The starting design is a 66-residue minibinder directed at a UpxY family transcription antiterminator from Odoribacter splanchnicus. No binding was measured: all structures and outcomes here are computed predictions.

Target sequence: MESVFSWYAVYTAARAEKKVKERLDQIGIENYLPLRTEYRVWSDRKKKVSVPLISGYIFVHIKEETFVPVLTTPGVVTFLKEKGKAVAIPAEQIERLRFVENQADEPLEISYEDIPAGTLVEVVRGKLGIFSKCP

Starting binder: DRRERLERLARRLLRVFGRHMPRDVIEEAESRLRRLREGGGSSAAYIRFLINLTSRYVEYLKKRKQ

Predicted starting complex, target first:
């Protein structure tokens, strides 16, 4: 009988989350990268960007035989572990994140509305890890 | 340290989301985060905290629209 699929969190290299997602998609590994929407100012206009909700992490839905293929994917560092073992995340917690990402009525956004027209707008200040620098 | 980065993210999200959430929800989340920090919470525990906090925020936004 087949082993059971479970969700696991995967830690990635800095700013490699979307690349890891693409690589996992290419080899057929079901994954979920939660994103949020933010606006950034470029010169004199807003630009809508999608960034990882939880920087450095992507979730994969796999069986045990797929651990090694995930670990050997460029940009993957390790599985999230507790007490030396990869931690299975209950599927309902993943579905909660998907609900947040797919919330059509009120997306997560960062406002730039307090800056007067004609003022040079600084690049987005980090509320959700936008300005995160490795400590 | 990955755990420290997750803790910092959790504190940041709590401040951002908390501006739009009821006081009792904020206080509950603050207590849970404090217990994680004091109890040496794992990166996995912080990930689960972040999932829960985000879900509570979305639920509050939906209630506010009704």
């Amino acid at each position: 009988m087949e082993s059971v699929f479970s969700w696991y969190a995967v830690y990635t290299a800095a700013r490699a989350e979307k690349k890891v997602k693409e690589r996992l998609d290419q080899i057929g590994i079901e994954n979920y990268l939660p994103l949020r929407t933010e606006y950034r100012v470029w010169s004199d206009r807003k630009k809508k960007v999608s960034v990882p909700l939880i920087s450095g992490y992507i979730f994969v839905h796999i069986k045990e035989e797929t651990f090694v293929p995930v670990l050997t994917t460029p940009g993957v560092v390790t599985f999230l572990k507790e007490k030396g073992k990869a931690v299975a995340i209950p599927a309902e917690q993943i579905e909660r994140l998907r609900f947040v990402e797919n919330q059509a009525d009120e997306p997560l956004e960062i406002s730039y509305e307090d800056i007067p027209a004609g003022t040079l707008v600084e690049v987005v200040r980090g509320k959700l890890g936008i300005f995160s620098k490795c400590p | 340290d990955r755990r420290e980065r997750l803790e910092r993210l959790a504190r940041r999200l709590l401040r951002v989301f908390g501006r739009h959430m009821p006081r009792d929800v904020i206080e509950e989340a603050e207590s849970r985060l404090r217990r994680l920090r004091e109890g040496g919470g794992s990166s996995a525990a912080y990930i689960r905290f972040l999932i829960n906090l985000t879900s509570r925020y979305v639920e509050y936004l939906k209630k506010r629209k009704q």

The binder docks through helices 1 and 3. On helix 1, Arg2 and Arg5 meet target Tyr11, Leu6 rests on target Tyr57, and Leu9 on target Ile54. On helix 3, Ile47 lies against target Ile54, Tyr57, Phe59 and Leu80, Arg48 forms a salt bridge with target Glu82, and Ile51, Ser55 and Val58 follow the target helix spanning Gln93 to Val100. All mutations are in the binder, and each variant is made from and compared with the incumbent, the best design so far.

## Variant 1

Leu6→Val with Arg12→Tyr gives a large predicted loss, with no reliable docking. Valine may be too short to reach target Tyr57 as leucine does. Arg12 has no stable contact to lose, but tyrosine's contribution cannot be separated.

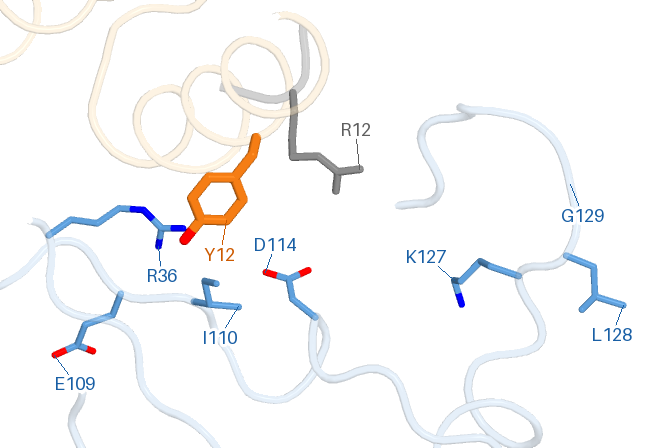
Arg12→Tyr near target Glu109, Ile110 and Asp114, with the old side chain gray, the new one orange and target residues blue. Each close-up shows one of several predicted models, with close polar atoms joined by dashes; the text counts only contacts that most of the models share.

## Variant 2

Arg2→Ile with Lys65→Arg is predicted to impair binding severely. Arg2 lies against target Tyr11, whereas Lys65, whose charge is preserved, only grazes target Glu106. The variant's placement is uncertain, and the contacts do not explain the loss.

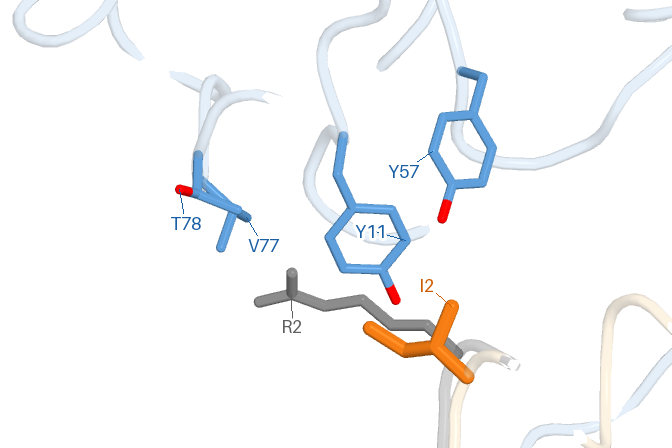
Arg2→Ile overlaid on the earlier pose, with target Tyr11 and Tyr57.

## Variant 3

With Leu9→Phe and Tyr57→Pro, the modelled interface deteriorates sharply and no dependable pose emerges. Proline removes the binder ring that touches target Leu108 and probably distorts helix 3. Phenylalanine may also crowd target Ile54.

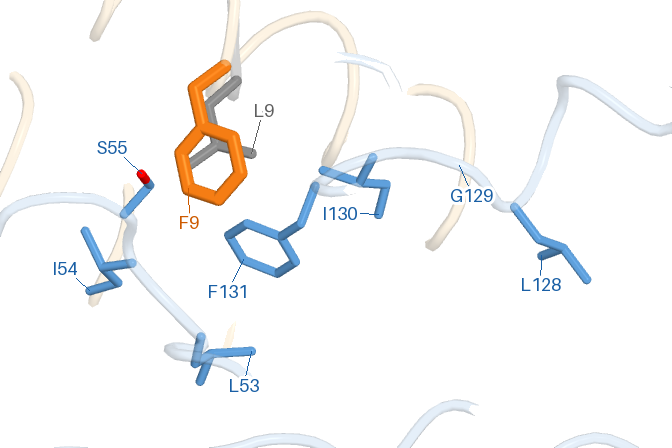
Leu9→Phe beside target Leu53, Ile54 and Ser55.

## Variant 4

Leu6→Met, Arg12→Tyr and Leu13→Met produce a large predicted loss, leaving the docking unresolved. Of the original residues, only Leu6 consistently touches the target, at Tyr57. Flexible methionine may fit there less well, although Tyr12 is again a possible cause.

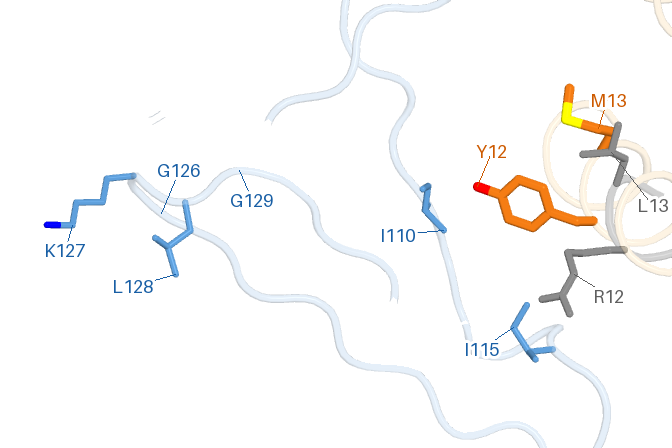
Arg12→Tyr and Leu13→Met near target Ile110, Ile115 and Leu128.

## Variant 5

Thr54→Val, Leu61→Ile, Lys62→Glu and Lys65→Arg together are predicted to impair binding, and the pose becomes uncertain. Valine keeps the shape of the threonine resting on target Leu53. The other helix 3 positions touch the target faintly at most, so the contacts offer no clear cause.

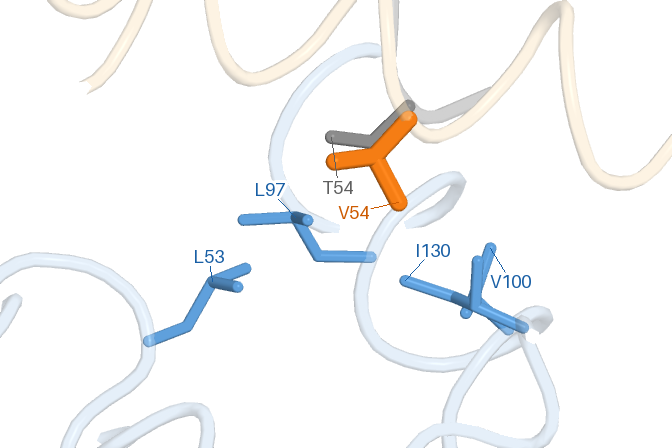
Thr54→Val among target Leu53, Leu97 and Val100.

## Variant 6

Leu6→Trp, Arg12→Asp, Ser43→Ile and Arg48→Tyr bring a large predicted loss, without a trustworthy pose. Tyrosine cannot maintain the salt bridge to target Glu82, and tryptophan adds considerable bulk by target Tyr57. Either could contribute.

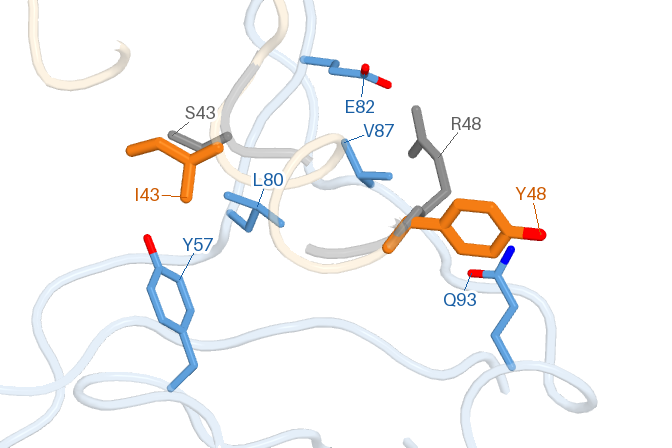
Arg48→Tyr and Ser43→Ile overlaid on the earlier pose, with target Leu80, Glu82 and Gln93.

## Variant 7

The modelled interface deteriorates greatly with Arg5→Trp, Leu6→Phe, Leu9→Gln and Ser55→Thr. No clear docking remains. The helix 1 mutations remove arginine's hydrogen bond to target Tyr11, enlarge the side chain at target Tyr57 and put a polar amide by target Ile54, plausibly spoiling that whole face.

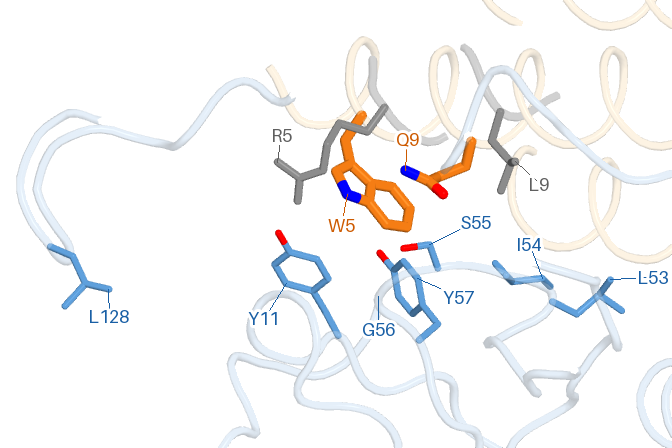
Arg5→Trp and Leu9→Gln with target Tyr11, Ile54 and Tyr57.

## Variant 8

Ser42→Asn with Ile51→Tyr is predicted to impair binding heavily, and the binder cannot be placed reliably. Loop residue Ser42 hydrogen-bonds to target Glu82, while Ile51 fits against target Gln93 and Leu97, where an aromatic ring may be too large.

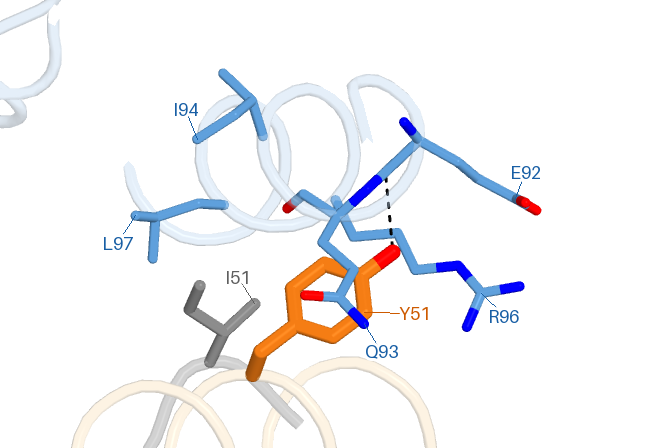
Ile51→Tyr beside target Gln93, Arg96 and Leu97.

## Variant 9

A large predicted loss follows Leu6→Glu and Ala44→Glu, with no settled pose. Both put negative charge into packing sites: position 6 at target Tyr57, and position 44 at target Leu80, Val87 and Glu82. Burying carboxylates is costly, and target Glu82 could add repulsion.

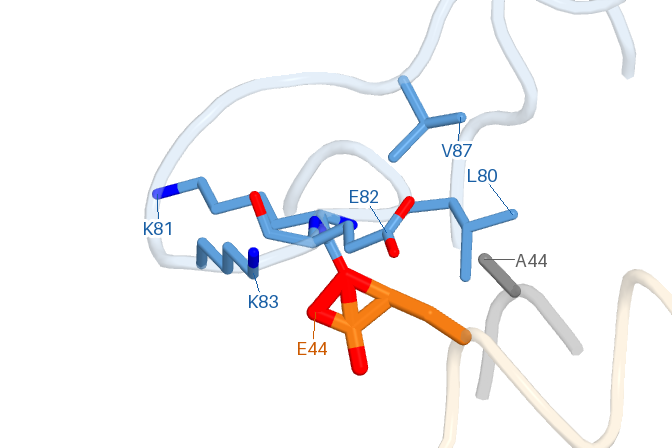
Ala44→Glu near target Leu80, Glu82 and Val87.

## Variant 10

With Leu6→Arg, Arg12→Ala, Val16→Arg and Thr54→Val, the modelled interface deteriorates markedly and the docking is indeterminate. Arg12 and Val16 lack stable contacts, and Thr54→Val preserves shape. Replacing leucine with a long, charged chain at target Tyr57 is therefore the likeliest cause, though it is not isolated.

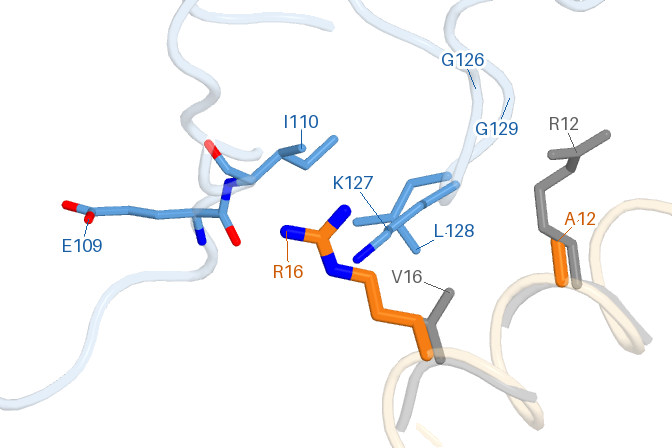
Val16→Arg and Arg12→Ala overlaid on the earlier pose, with target Glu109, Ile110 and Lys127.

## Variant 11

Val16→Gln with Ser55→Gly gives a predicted gain and becomes the incumbent. Position 16 has no persistent target contact before or after, and glycine merely brushes target Arg96, against which serine rested. These contacts do not explain the gain, though glutamine generally suits a helix better than valine.

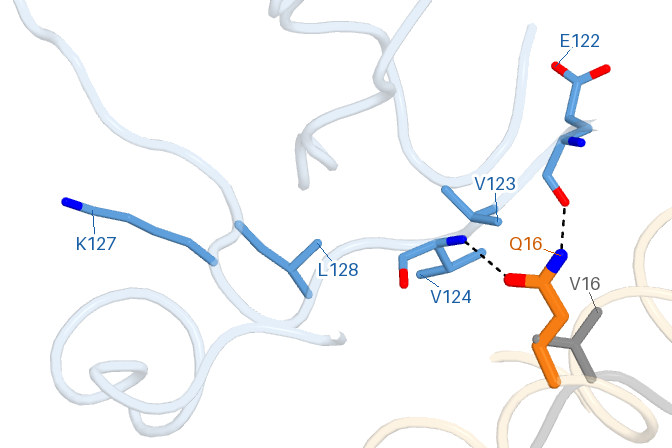
Val16→Gln near target Val124, Lys127 and Leu128.

## Variant 12

Leu9→Glu, Phe17→Trp, Arg19→Val and Glu59→Lys are predicted to impair binding greatly, and no credible pose results. Glutamate puts charge against hydrophobic target Ile54. Lysine turns the incumbent's salt bridge between Glu59 and target Arg96 into a likely repulsion.

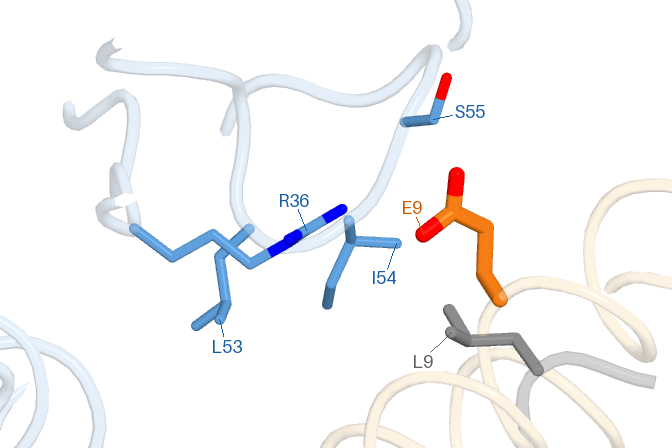
Leu9→Glu beside target Leu53, Ile54 and Ser55.

## Variant 13

Arg2→Lys, Ala44→Leu, Ile47→Val and Leu50→Pro cause a large predicted loss, with the docking undefined. Valine shortens the side chain that fills the hydrophobic patch around target Phe59, and leucine may crowd target Leu80. Proline replaces a contact with target Ile54 and probably kinks helix 3.

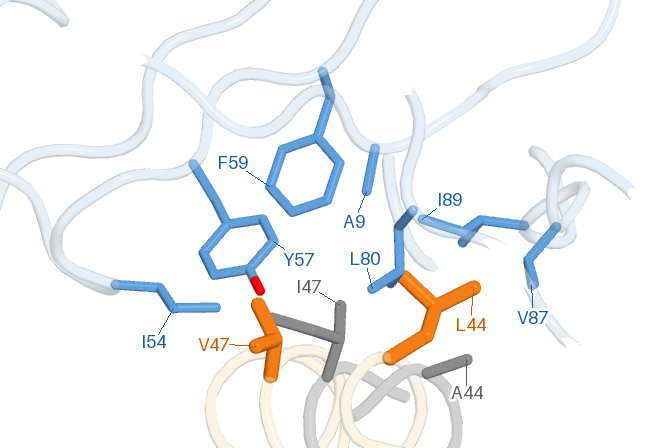
Ile47→Val and Ala44→Leu overlaid on the earlier pose, with target Ile54, Phe59 and Leu80.

## Variant 14

With Arg2→Gln, Ile51→Leu and the reversion Gly55→Ser, the modelled interface improves, and all three are carried forward. Gln2 keeps the contact with target Tyr11 and also packs against and hydrogen-bonds to target Tyr57. Leu51 retains target Ile89, Gln93 and Leu97 but leaves Phe59, while Ser55 again rests on target Arg96.

The pose shifts: binder Thr54 and Tyr57 reach target Val100, and Val58 reaches target Arg96. In exchange, Ser42 loses its hydrogen bond to target Glu82, Ala44 leaves target Val87, and Ile47 leaves target Ile54. Better seating along the target helix may underlie the gain.

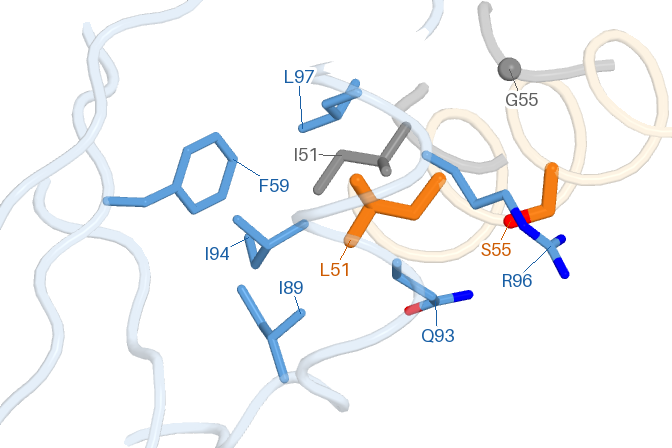
Ile51→Leu and Gly55→Ser with target Ile89, Gln93, Arg96 and Leu97.

## Variant 15

Leu6→Asn with Ala44→Ile yields a large predicted loss. The pose shifts, and Asn6 scarcely reaches target Tyr57. Ile44 keeps target Leu80 but trades target Glu82 for Val87. Weaker hydrophobic packing at position 6 and extra bulk at 44 are both plausible causes.

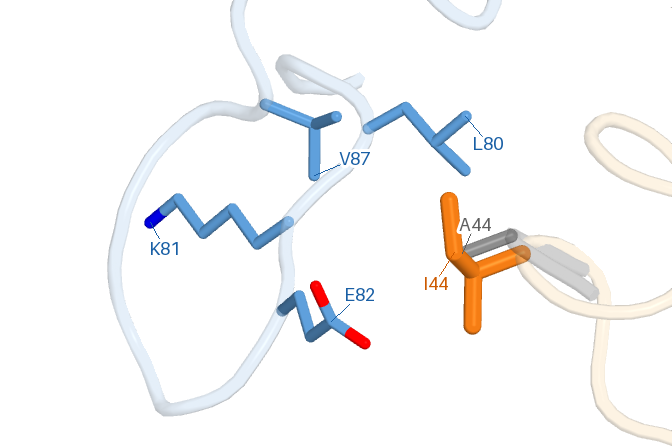
Ala44→Ile beside target Leu80, Glu82 and Val87.

## Variant 16

Leu36→Ile with Ser43→Pro is predicted to improve binding, and both are kept. The contacts do not show why: position 36 in helix 2 still has no stable partner, Pro43 skims target Tyr57 and Leu80 as serine did, and Leu51 loses target Leu97. Proline may stabilize the start of helix 3, where it needs no backbone NH for a helical hydrogen bond.

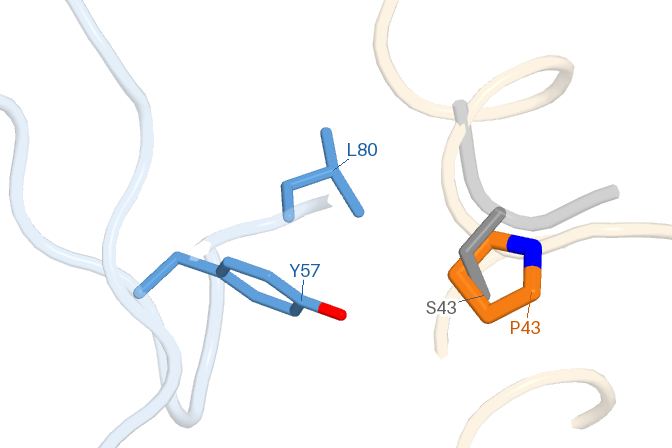
Ser43→Pro near target Tyr57 and Leu80.

## Variant 17

Gln2→Ile, Arg12→Ala, His20→Asp and Arg48→Lys deliver a predicted gain, making this the incumbent. Ile2 lies against target Tyr11 and Tyr57 without glutamine's hydrogen bond. Ala12 preserves the contact Arg12 had acquired with target Ile110, and Lys48 maintains the salt bridge to target Glu82. Asp20 gives up histidine's hydrogen bond and packing with target Glu106, while Arg8 gains target Tyr112.

A smaller residue at 12 may let helix 1 settle against this target loop, but no mutation is isolated. Ile2 and Ala12 each appeared in an earlier loss, so context evidently matters.

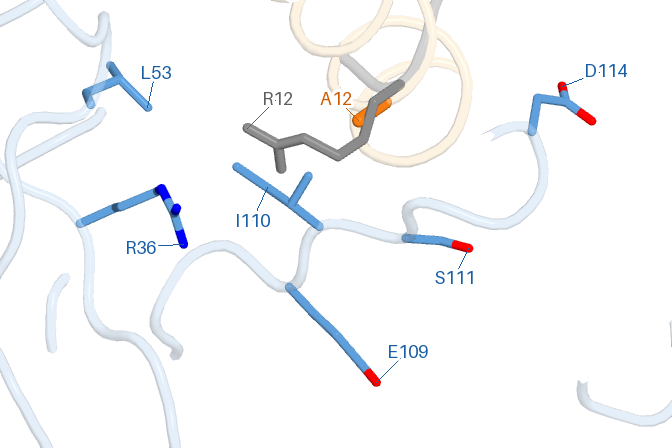
Arg12→Ala near target Glu109, Ile110 and Ser111.

## Variant 18

Ile2→Gln with Thr54→Val leaves predicted binding essentially unchanged, and the incumbent stays. Gln2 exchanges packing on target Tyr57 for a hydrogen bond. Val54 keeps target Leu97 and Val100 and adds Arg96, while Leu13 replaces Ala12 against target Ile110. Both positions seem tolerant, unless their effects cancel.

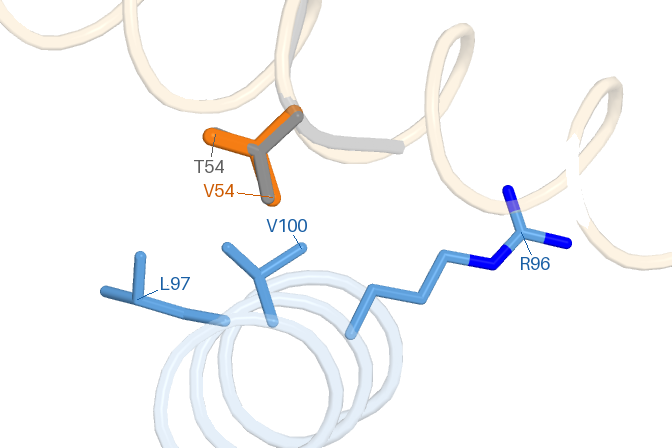
Thr54→Val against target Arg96, Leu97 and Val100.

## Variant 19

With Arg5→Tyr, Phe17→Val, Leu51→Trp and Asn52→Leu, the modelled interface deteriorates severely and no convincing pose is found. Valine shortens the side chain now resting on target Val100, and leucine cannot reproduce Asn52's hydrogen bond to target Gln93. Tryptophan may overfill the space by target Ile89 and Gln93.

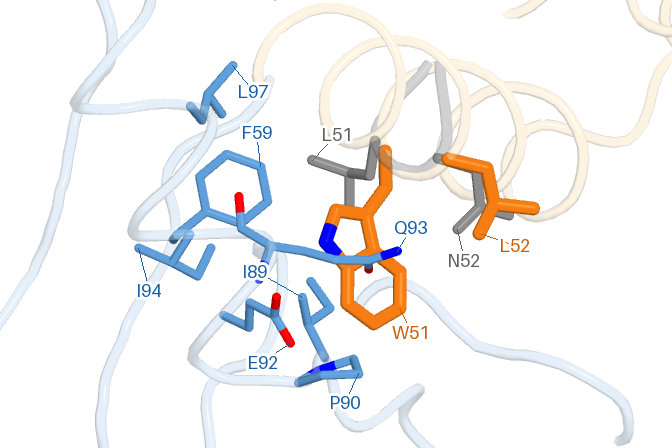
Leu51→Trp and Asn52→Leu overlaid on the earlier pose, with target Ile89, Gln93 and Leu97.

## What the predictions favor

The best design is variant 17, a large predicted gain over the start with a confidently modelled interface. It carries Arg2→Ile, Arg12→Ala, Val16→Gln, His20→Asp, Leu36→Ile, Ser43→Pro, Arg48→Lys and Ile51→Leu.

Final binder: DIRERLERLARALLRQFGRDMPRDVIEEAESRLRRIREGGGSPAAYIKFLLNLTSRYVEYLKKRKQ

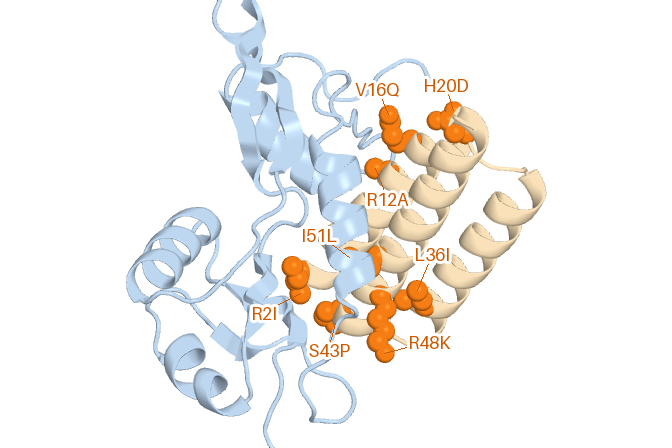
The final complex, with the target pale blue, the binder pale orange and side chains that differ from the start as orange spheres.

On helix 1, the predictions favor Leu6 against target Tyr57 and Leu9 against target Leu53 and Ile54. Every replacement of either accompanied a large predicted loss, though always alongside other mutations. Isoleucine or glutamine at 2 suits target Tyr11 and Tyr57. Arg8, Ala12 and Arg15 engage the target loop from Ile110 to Ile115, and Phe17 covers target Val100.

On helix 3, they favor proline at 43, a small residue at 44 by target Leu80, and medium aliphatic side chains at 47, 50 and 51, facing target Tyr57, Ile54 and Ile89 respectively. Threonine or valine at 54, with binder Tyr57 and Val58, packs along the target helix. The accompanying polar contacts are a positive residue at 48 for target Glu82, Asn52 for target Gln93, and Glu59 and the Ser55 backbone for target Arg96.

The predictions disfavor charged or polar residues at 6 and 9, bulk at 44, aromatic rings at 51, proline in the middle of helix 3, and loss of the complementary charges at 48 and 59.